# A nanobody against a RimI-like acetylase, edit by edit

The starting nanobody covered a stretch of exposed strands and neighboring loops on the ribosomal protein S18 acetylase RimI-like enzyme from an unclassified Janthinobacterium. This surface had a largely nonpolar patch, some accessible backbone and an acidic cluster. All structures and binding outcomes here were computed, not measured.

Target sequence: MFLPDNLDSLHTYAAKLGSHALRCEAWVAQKLVGLIAIYCNDHGTRTAFISNVSVLPDWYNRGIATQLLARAIEEARLAGMHEIRLEVDQDNASAIGLYCKAGFGKVSGTAQSIFMQRCIRI

Starting nanobody: EVQLQASGGGLVQAGGSLRLSCAASGRTGSINAMAWFRQAPGKEREFVTAIILALGYPSYTDSVKGRFTISRDNAKNTVYLEMNSLKPEDTAVYYCATKRNYLNPELDRESKYHYWGQGTQVTVSS

Backbone model:
Amino acid sequence: MFLPDNLDSLHTYAAKLGSHALRCEAWVAQKLVGLIAIYCNDHGTRTAFISNVSVLPDWYNRGIATQLLARAIEEARLAGMHEIRLEVDQDNASAIGLYCKAGFGKVSGTAQSIFMQRCIRI
Amino acid sequence: EVQLQASGGGLVQAGGSLRLSCAASGRTGSINAMAWFRQAPGKEREFVTAIILALGYPSYTDSVKGRFTISRDNAKNTVYLEMNSLKPEDTAVYYCATKRNYLNPELDRESKYHYWGQGTQVTVSS
């Protein structure tokens, strides 16, 4: 597997997005190539919610989404969350596969989308 | 659920310019990308352009590259389409659409878009 020189400079970074969401960003040089947004503000349920997962099409299959997801899980753990939920289209097999490999399982769904969830361990 | 309000259409002479906007409201936090599609009379709806909102990355169909520019204002949950050097072939109803949580690069497949606006008419006269 070949990695471009710019993957050695890949940086992930978490920052607040608006008042409630954290952005986990992936950068190659000065180019934002991927992002996960995660809400970690429901301390009553301690359930985080991934609301956005984006990777530039030309950067697919290079492990960027995997790295961002790992960072988002760690940020949820640091924020005191006990589980993470997300919604994904039923026909998005590549995303569902990524989430399954990261320990998410289906918990509910409709004809068009499913909710997936994983626990966060300390 | 997401509601989309498209506006900015109108009548313009060939060579002219228009700016369309599409404002999203409702459950906008999970919107991954917004796109413009168009449908000319008697034709199938076709992809024009899309932008991945969080990344600011645009994609264009070949026939509009260099003439059309998509941009976003994430604070307002709005995208804009600047249409320059308009041609009679650009005459169509322009629809904005959104898709949620996305790791698949298929920005140009209309079946992947979950919410659609009502459309705005663009008419380019010769």

Numbering is sequential along each chain, not by an antibody scheme. The binder's CDR2 lay across target L32 to L35 and S54 to P57, while CDR3 reached from target V53 and Y60 to the acids E87, D89 and D91. Each trial edited the incumbent, the best binder so far.

## Trial 1: G to D at position 29

Changing G to D in CDR1 made predicted binding stronger. Glycine had only grazed target S51, whereas aspartate packed against target Y39 and hydrogen-bonded to it. That probably outweighed the loss of a bond from binder N101 to the target V53 backbone. The edit was kept.

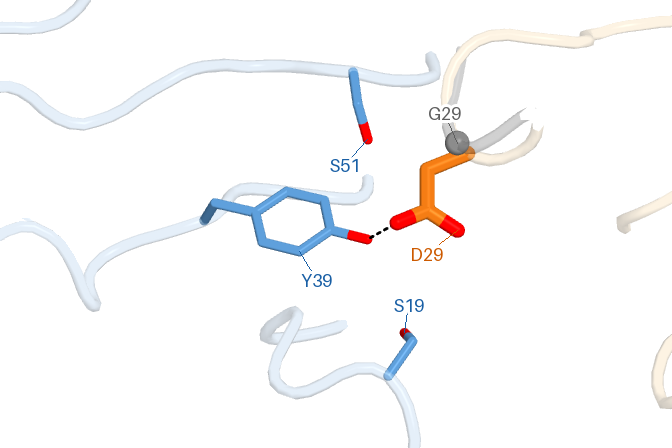
G to D at position 29 beside target S19, Y39 and S51, with the old side chain gray, the new one orange and target residues blue. These views use one predicted model apiece and draw its polar contacts as dashes; the description keeps to bonds found in a majority of the models.

## Trial 2: N to E at position 32, N to G at position 101, Y to R at position 102

Together, these edits were predicted to boost binding. In CDR1, E32 rested on target S54, giving up asparagine's hydrogen bonds. In CDR3, position 101 exchanged a bond to target N92 for backbone pairing with target V53, which binder L103 joined. Y102 had lain on target V53 to V55, but arginine formed salt bridges with E87 and D89, as binder R27 lost its bridge to E87 and R100 its bridge to D89. No edit could be credited alone, and all were carried forward.

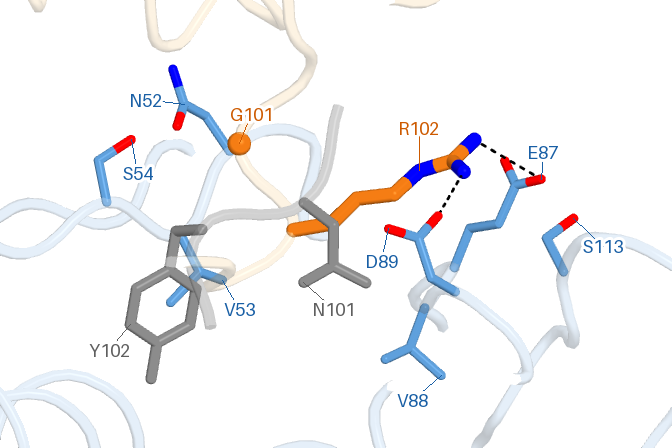
Y to R at position 102 and N to G at position 101, with target N52 to S54 and E87 to D89.

## Trial 3: L to A at position 55

Alanine at this CDR2 position scored far below the incumbent. Leucine had spread over target L32 to L35 and S54 to L56, a patch a methyl group presumably could not cover. No reliable complex emerged.

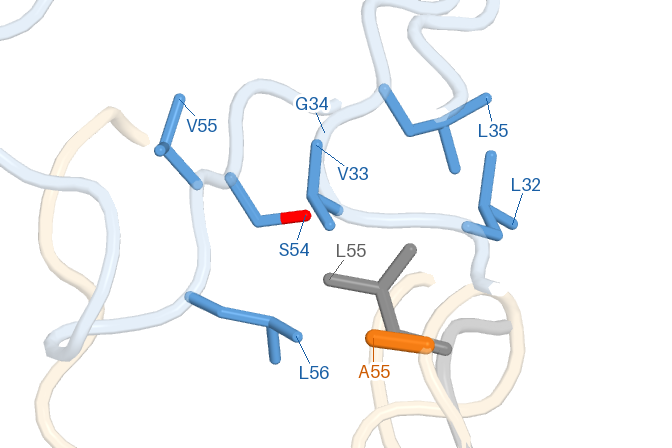
L to A at position 55, with target L32 to L35 and S54 to L56.

## Trial 4: L to P at position 55

Predicted binding was much weaker with proline, and the binder's placement became uncertain. Its ring lacks leucine's reach toward target L32 and L56 and may also have distorted the loop.

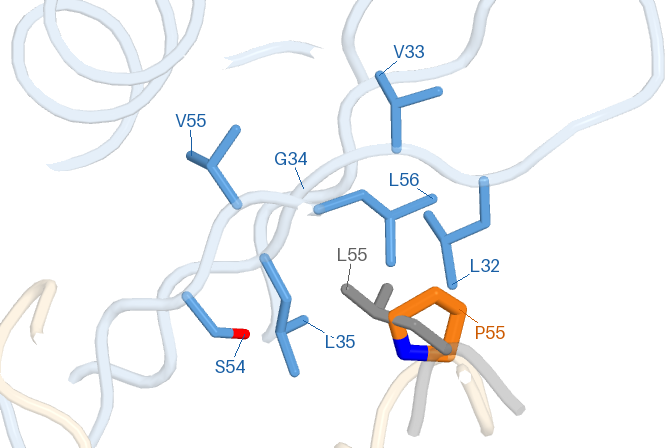
L to P at position 55 near target L32, V33 and L56.

## Trial 5: L to I at position 103

Isoleucine in this CDR3 position was predicted to diminish binding sharply, leaving no dependable pose. Leucine had nestled among target V53, V55, Y60, A65 and A95, its backbone bonded to V53 and N92. Since isoleucine is equally large and greasy, the pocket seemed sensitive to where the side chain branched.

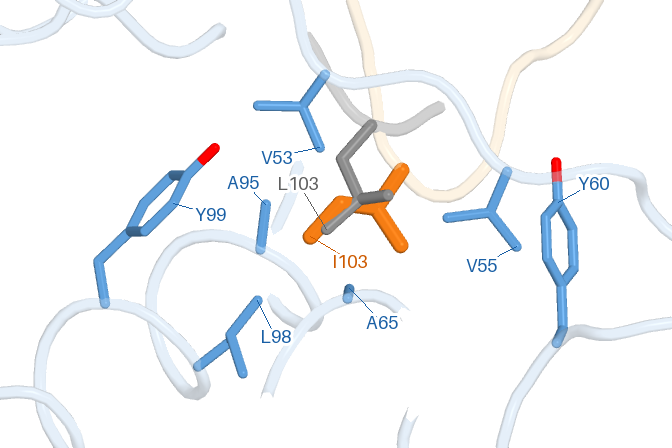
L to I at position 103 among target V53, V55, Y60, A65 and A95.

## Trial 6: D to F at position 29, E to N at position 32, G to N at position 101

This combination scored far below the incumbent. F29 merely brushed target F49 and S51, losing aspartate's bonds to S19, Y39 and N52. Binder N32 regained hydrogen bonds to target N52 and S54, but N101 made no lasting contact, and both it and L103 lacked backbone pairing with target V53. CDR2 also lost some packing. The blame could not be apportioned.

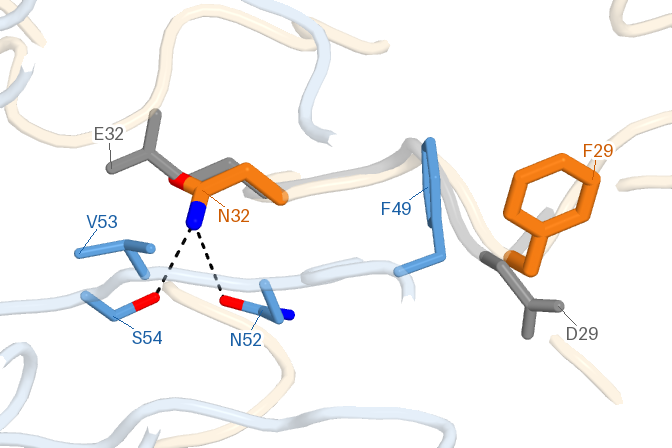
D to F at position 29 and E to N at position 32 near target F49 and N52 to S54, with the old binder laid onto the new pose.

## Trial 7: L to S at position 103

Serine left predicted binding much weaker, with no trustworthy arrangement of the chains. Being small and polar, it probably could not fill leucine's pocket between target V53, Y60 and A95.

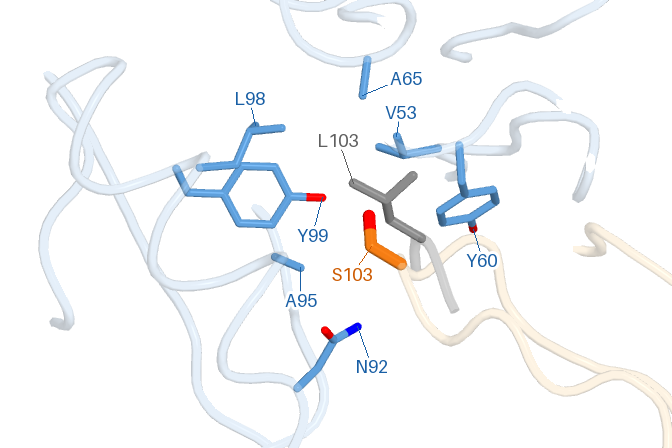
L to S at position 103 near target V53, Y60 and A95, with the variant laid onto the earlier design's pose.

## Trial 8: S to N at position 30

Asparagine in this CDR1 position scored about level with the incumbent and was not kept. It leaned on target S51 as serine had, although binder D29 lost its backbone bond to target N52.

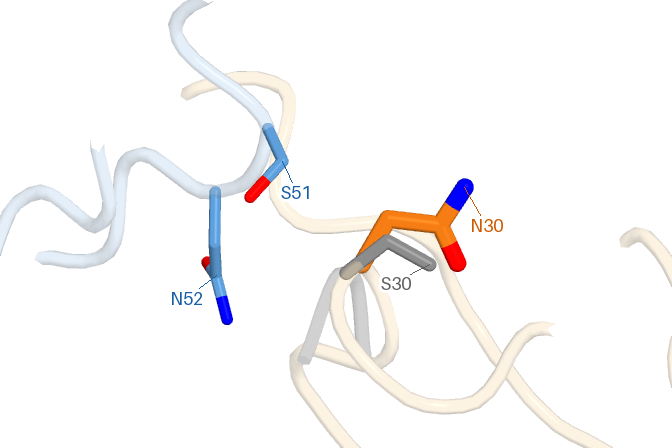
S to N at position 30 beside target S51 and N52.

## Trial 9: S to F at position 30, A to P at position 54, L to N at position 55

These edits were predicted to diminish binding greatly, and the model could not place the binder with confidence. Binder S30 had touched target S51, and A54 target L35. A polar residue on leucine's nonpolar patch was a plausible cause, though the bulky phenylalanine or rigid proline could have contributed.

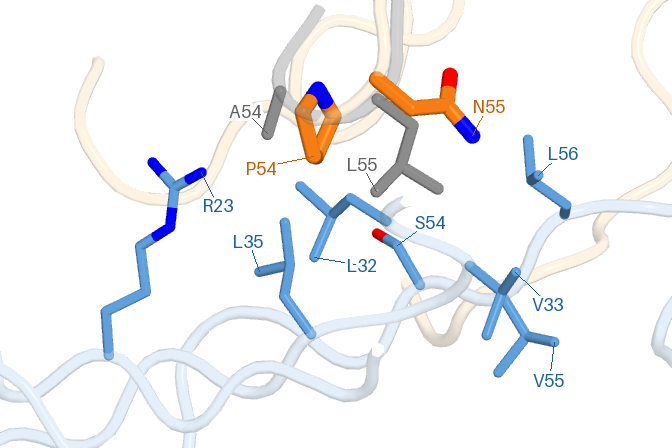
L to N at position 55 and A to P at position 54 near target L32, L35 and L56, with the variant laid onto the earlier design's pose.

## Trial 10: S to N at position 30, L to D at position 55, P to R at position 105

The variant scored far below the incumbent and had no convincing pose. N30 had been neutral alone, so suspicion fell on the charge brought to the nonpolar patch by D55, or on removing the CDR3 proline that lay against target Y60.

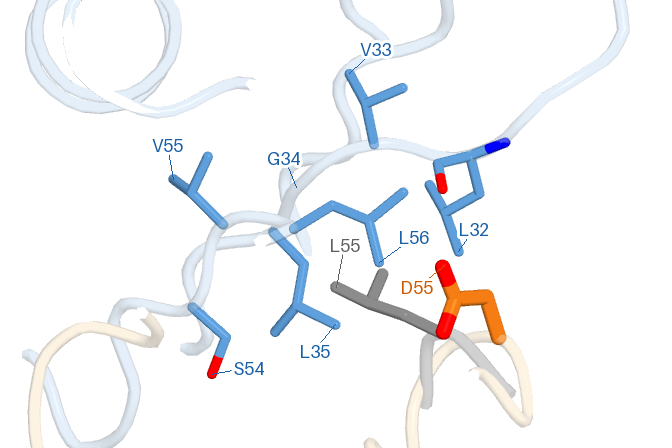
L to D at position 55 by target L32 to L35 and S54 to L56, with the variant laid onto the earlier design's pose.

## Trial 11: K to H at position 112

With histidine here in CDR3, predicted binding was far weaker and the docking unreliable. Lysine had formed a salt bridge with target D91, which the shorter, mostly neutral histidine was unlikely to replace.

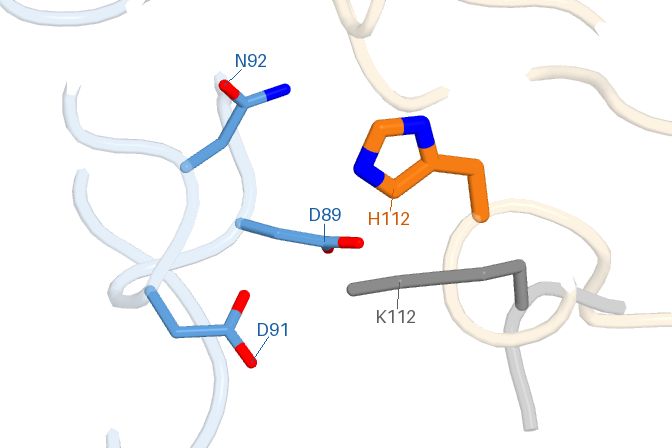
K to H at position 112 near target D89, D91 and N92.

## Trial 12: R to H at position 102

Histidine left predicted binding essentially unchanged, and arginine stayed. The salt bridges to target E87 and D89 disappeared, but the ring packed against I50, L86, V88 and Y99 and hydrogen-bonded to Y99 and the E87 backbone. Binder H114 also regained a bond to target D89. These contacts apparently compensated for the charge.

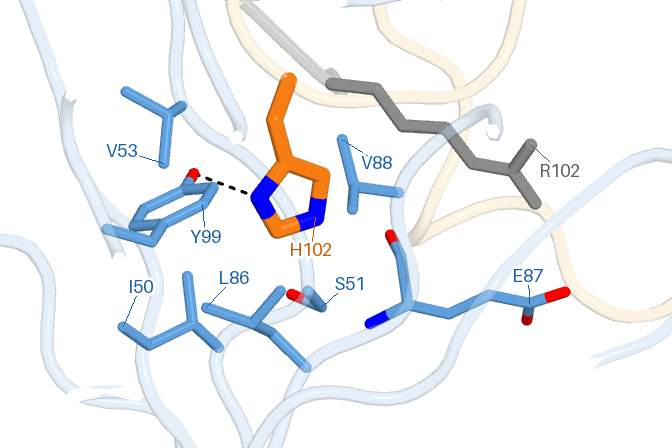
R to H at position 102 among target I50, L86, E87, V88 and Y99.

## Trial 13: L to F at position 55

Phenylalanine was predicted to boost binding substantially, and this variant became the incumbent. It touched target L32 to G34 and S54 to L56 as leucine had, but no longer L35, so the contacts alone did not explain the gain. A broad, flat ring may have fitted more closely over target G34, which has no side chain.

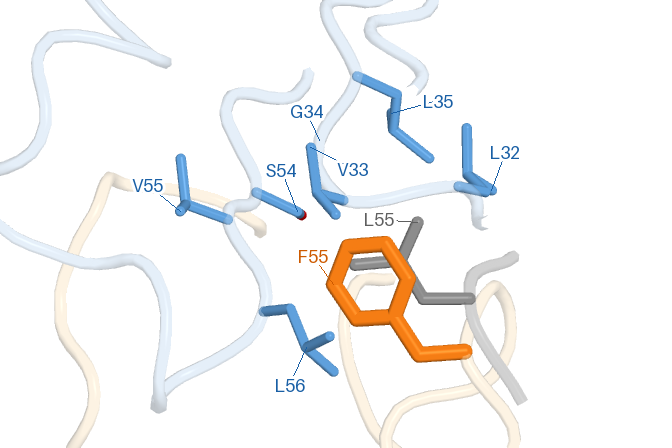
L to F at position 55 over target L32 to L35 and S54 to L56.

## Trial 14: G to N at position 101

Restoring asparagine by itself made predicted binding much weaker. It packed on target N52 and bonded to the V53 backbone, but glycine's backbone-to-backbone pairing was gone. Binder D29 also lost bonds to target S51 and N52, and E32 left target S54. A side chain here probably kept the loops from seating closely.

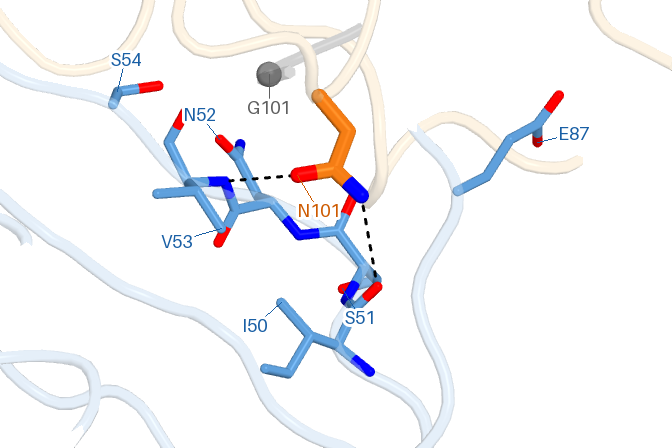
G to N at position 101 beside target S51 to S54.

## Trial 15: R to W at position 27, I to R at position 31, A to K at position 54

This set scored far below the incumbent, yielding no credible complex. Binder R27 had packed on target Y39, the I31 backbone had bonded to target N52, and A54 had lightly touched target R23, L32 and L35. Crowding, or lysine's charge near R23, might have been responsible, but no edit was isolated.

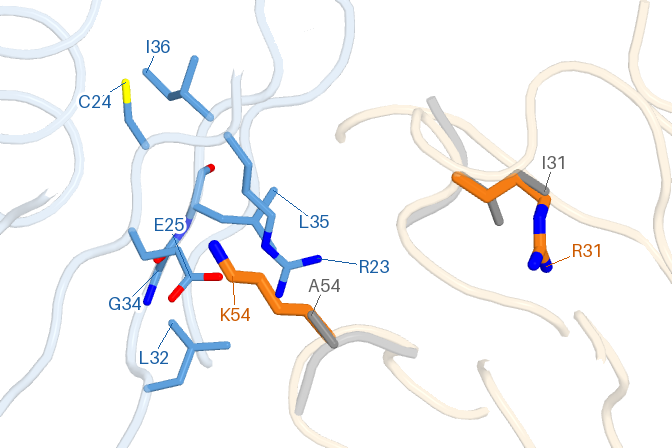
A to K at position 54 and I to R at position 31 near target R23, L32 and L35, with the variant laid onto the earlier design's pose.

## Trial 16: D to S at position 29

Serine scored about the same as aspartate, which was retained. It lost the packing on target Y39 and the bond to S51 but kept hydrogen bonds to Y39 and N52, while binder E32 gained one to target S54. A small hydrogen-bonding group seemed sufficient, charged or not.

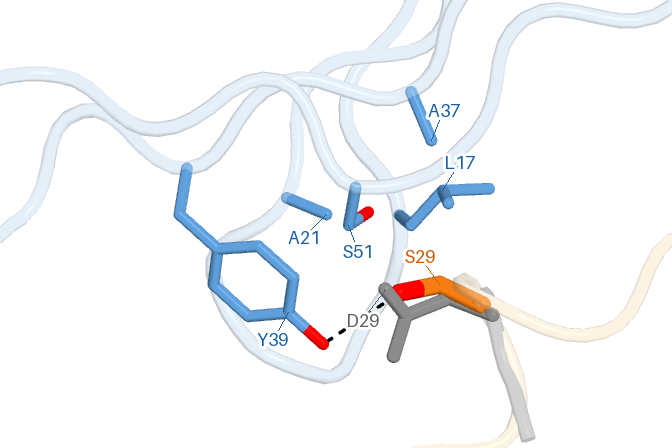
D to S at position 29 beside target Y39 and S51.

## Trial 17: F to V at position 55

Valine was predicted to diminish binding severely, and no well-defined pose remained. Although hydrophobic, it was probably too short to span target L32 to L56 as the ring had.

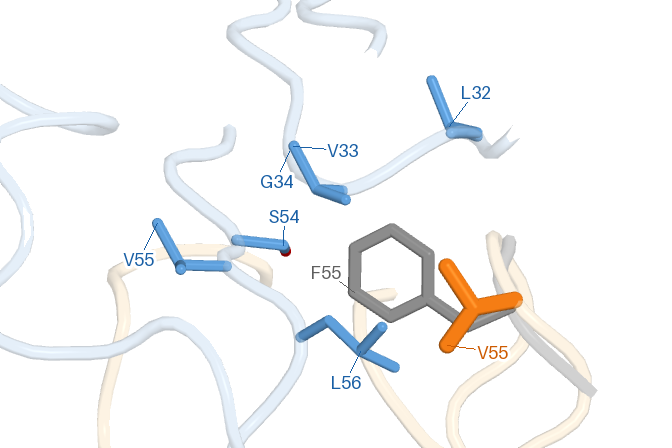
F to V at position 55 near target L32 to G34 and S54 to L56, with the variant laid onto the earlier design's pose.

## What the target wants from a binder

The best design came from trial 13 and carried D29, E32, F55, G101 and R102. Its interface was confidently modelled, and its predicted binding was far stronger than at the start.

Final nanobody: EVQLQASGGGLVQAGGSLRLSCAASGRTDSIEAMAWFRQAPGKEREFVTAIILAFGYPSYTDSVKGRFTISRDNAKNTVYLEMNSLKPEDTAVYYCATKRGRLNPELDRESKYHYWGQGTQVTVSS

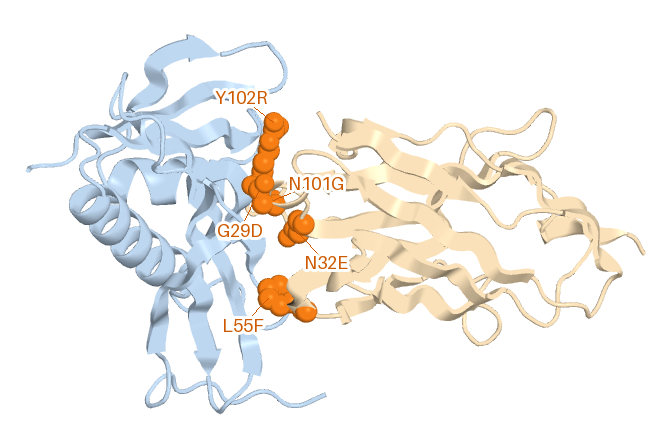
The whole final complex, with the target pale blue, the binder pale orange and side chains that differ from the start as orange spheres.

The predictions favored a large hydrophobic side chain at binder position 55, phenylalanine above leucine, covering the patch around target G34. In CDR3 they favored G101 for backbone pairing with target V53, L103 for the adjoining pocket, and K112 opposite target D89 and D91. There was more latitude at position 29, where aspartate or serine bonded to target Y39, at 30, which took serine or asparagine, and at 102, which took arginine or histidine. The contribution of E32 was never isolated.

The changes to avoid, by these predictions, were a small residue or proline at 55, isoleucine or serine at 103, asparagine at 101 and histidine at 112. Polar residues at 55 and phenylalanine at 29 also looked unfavorable, though they were tried only alongside other edits.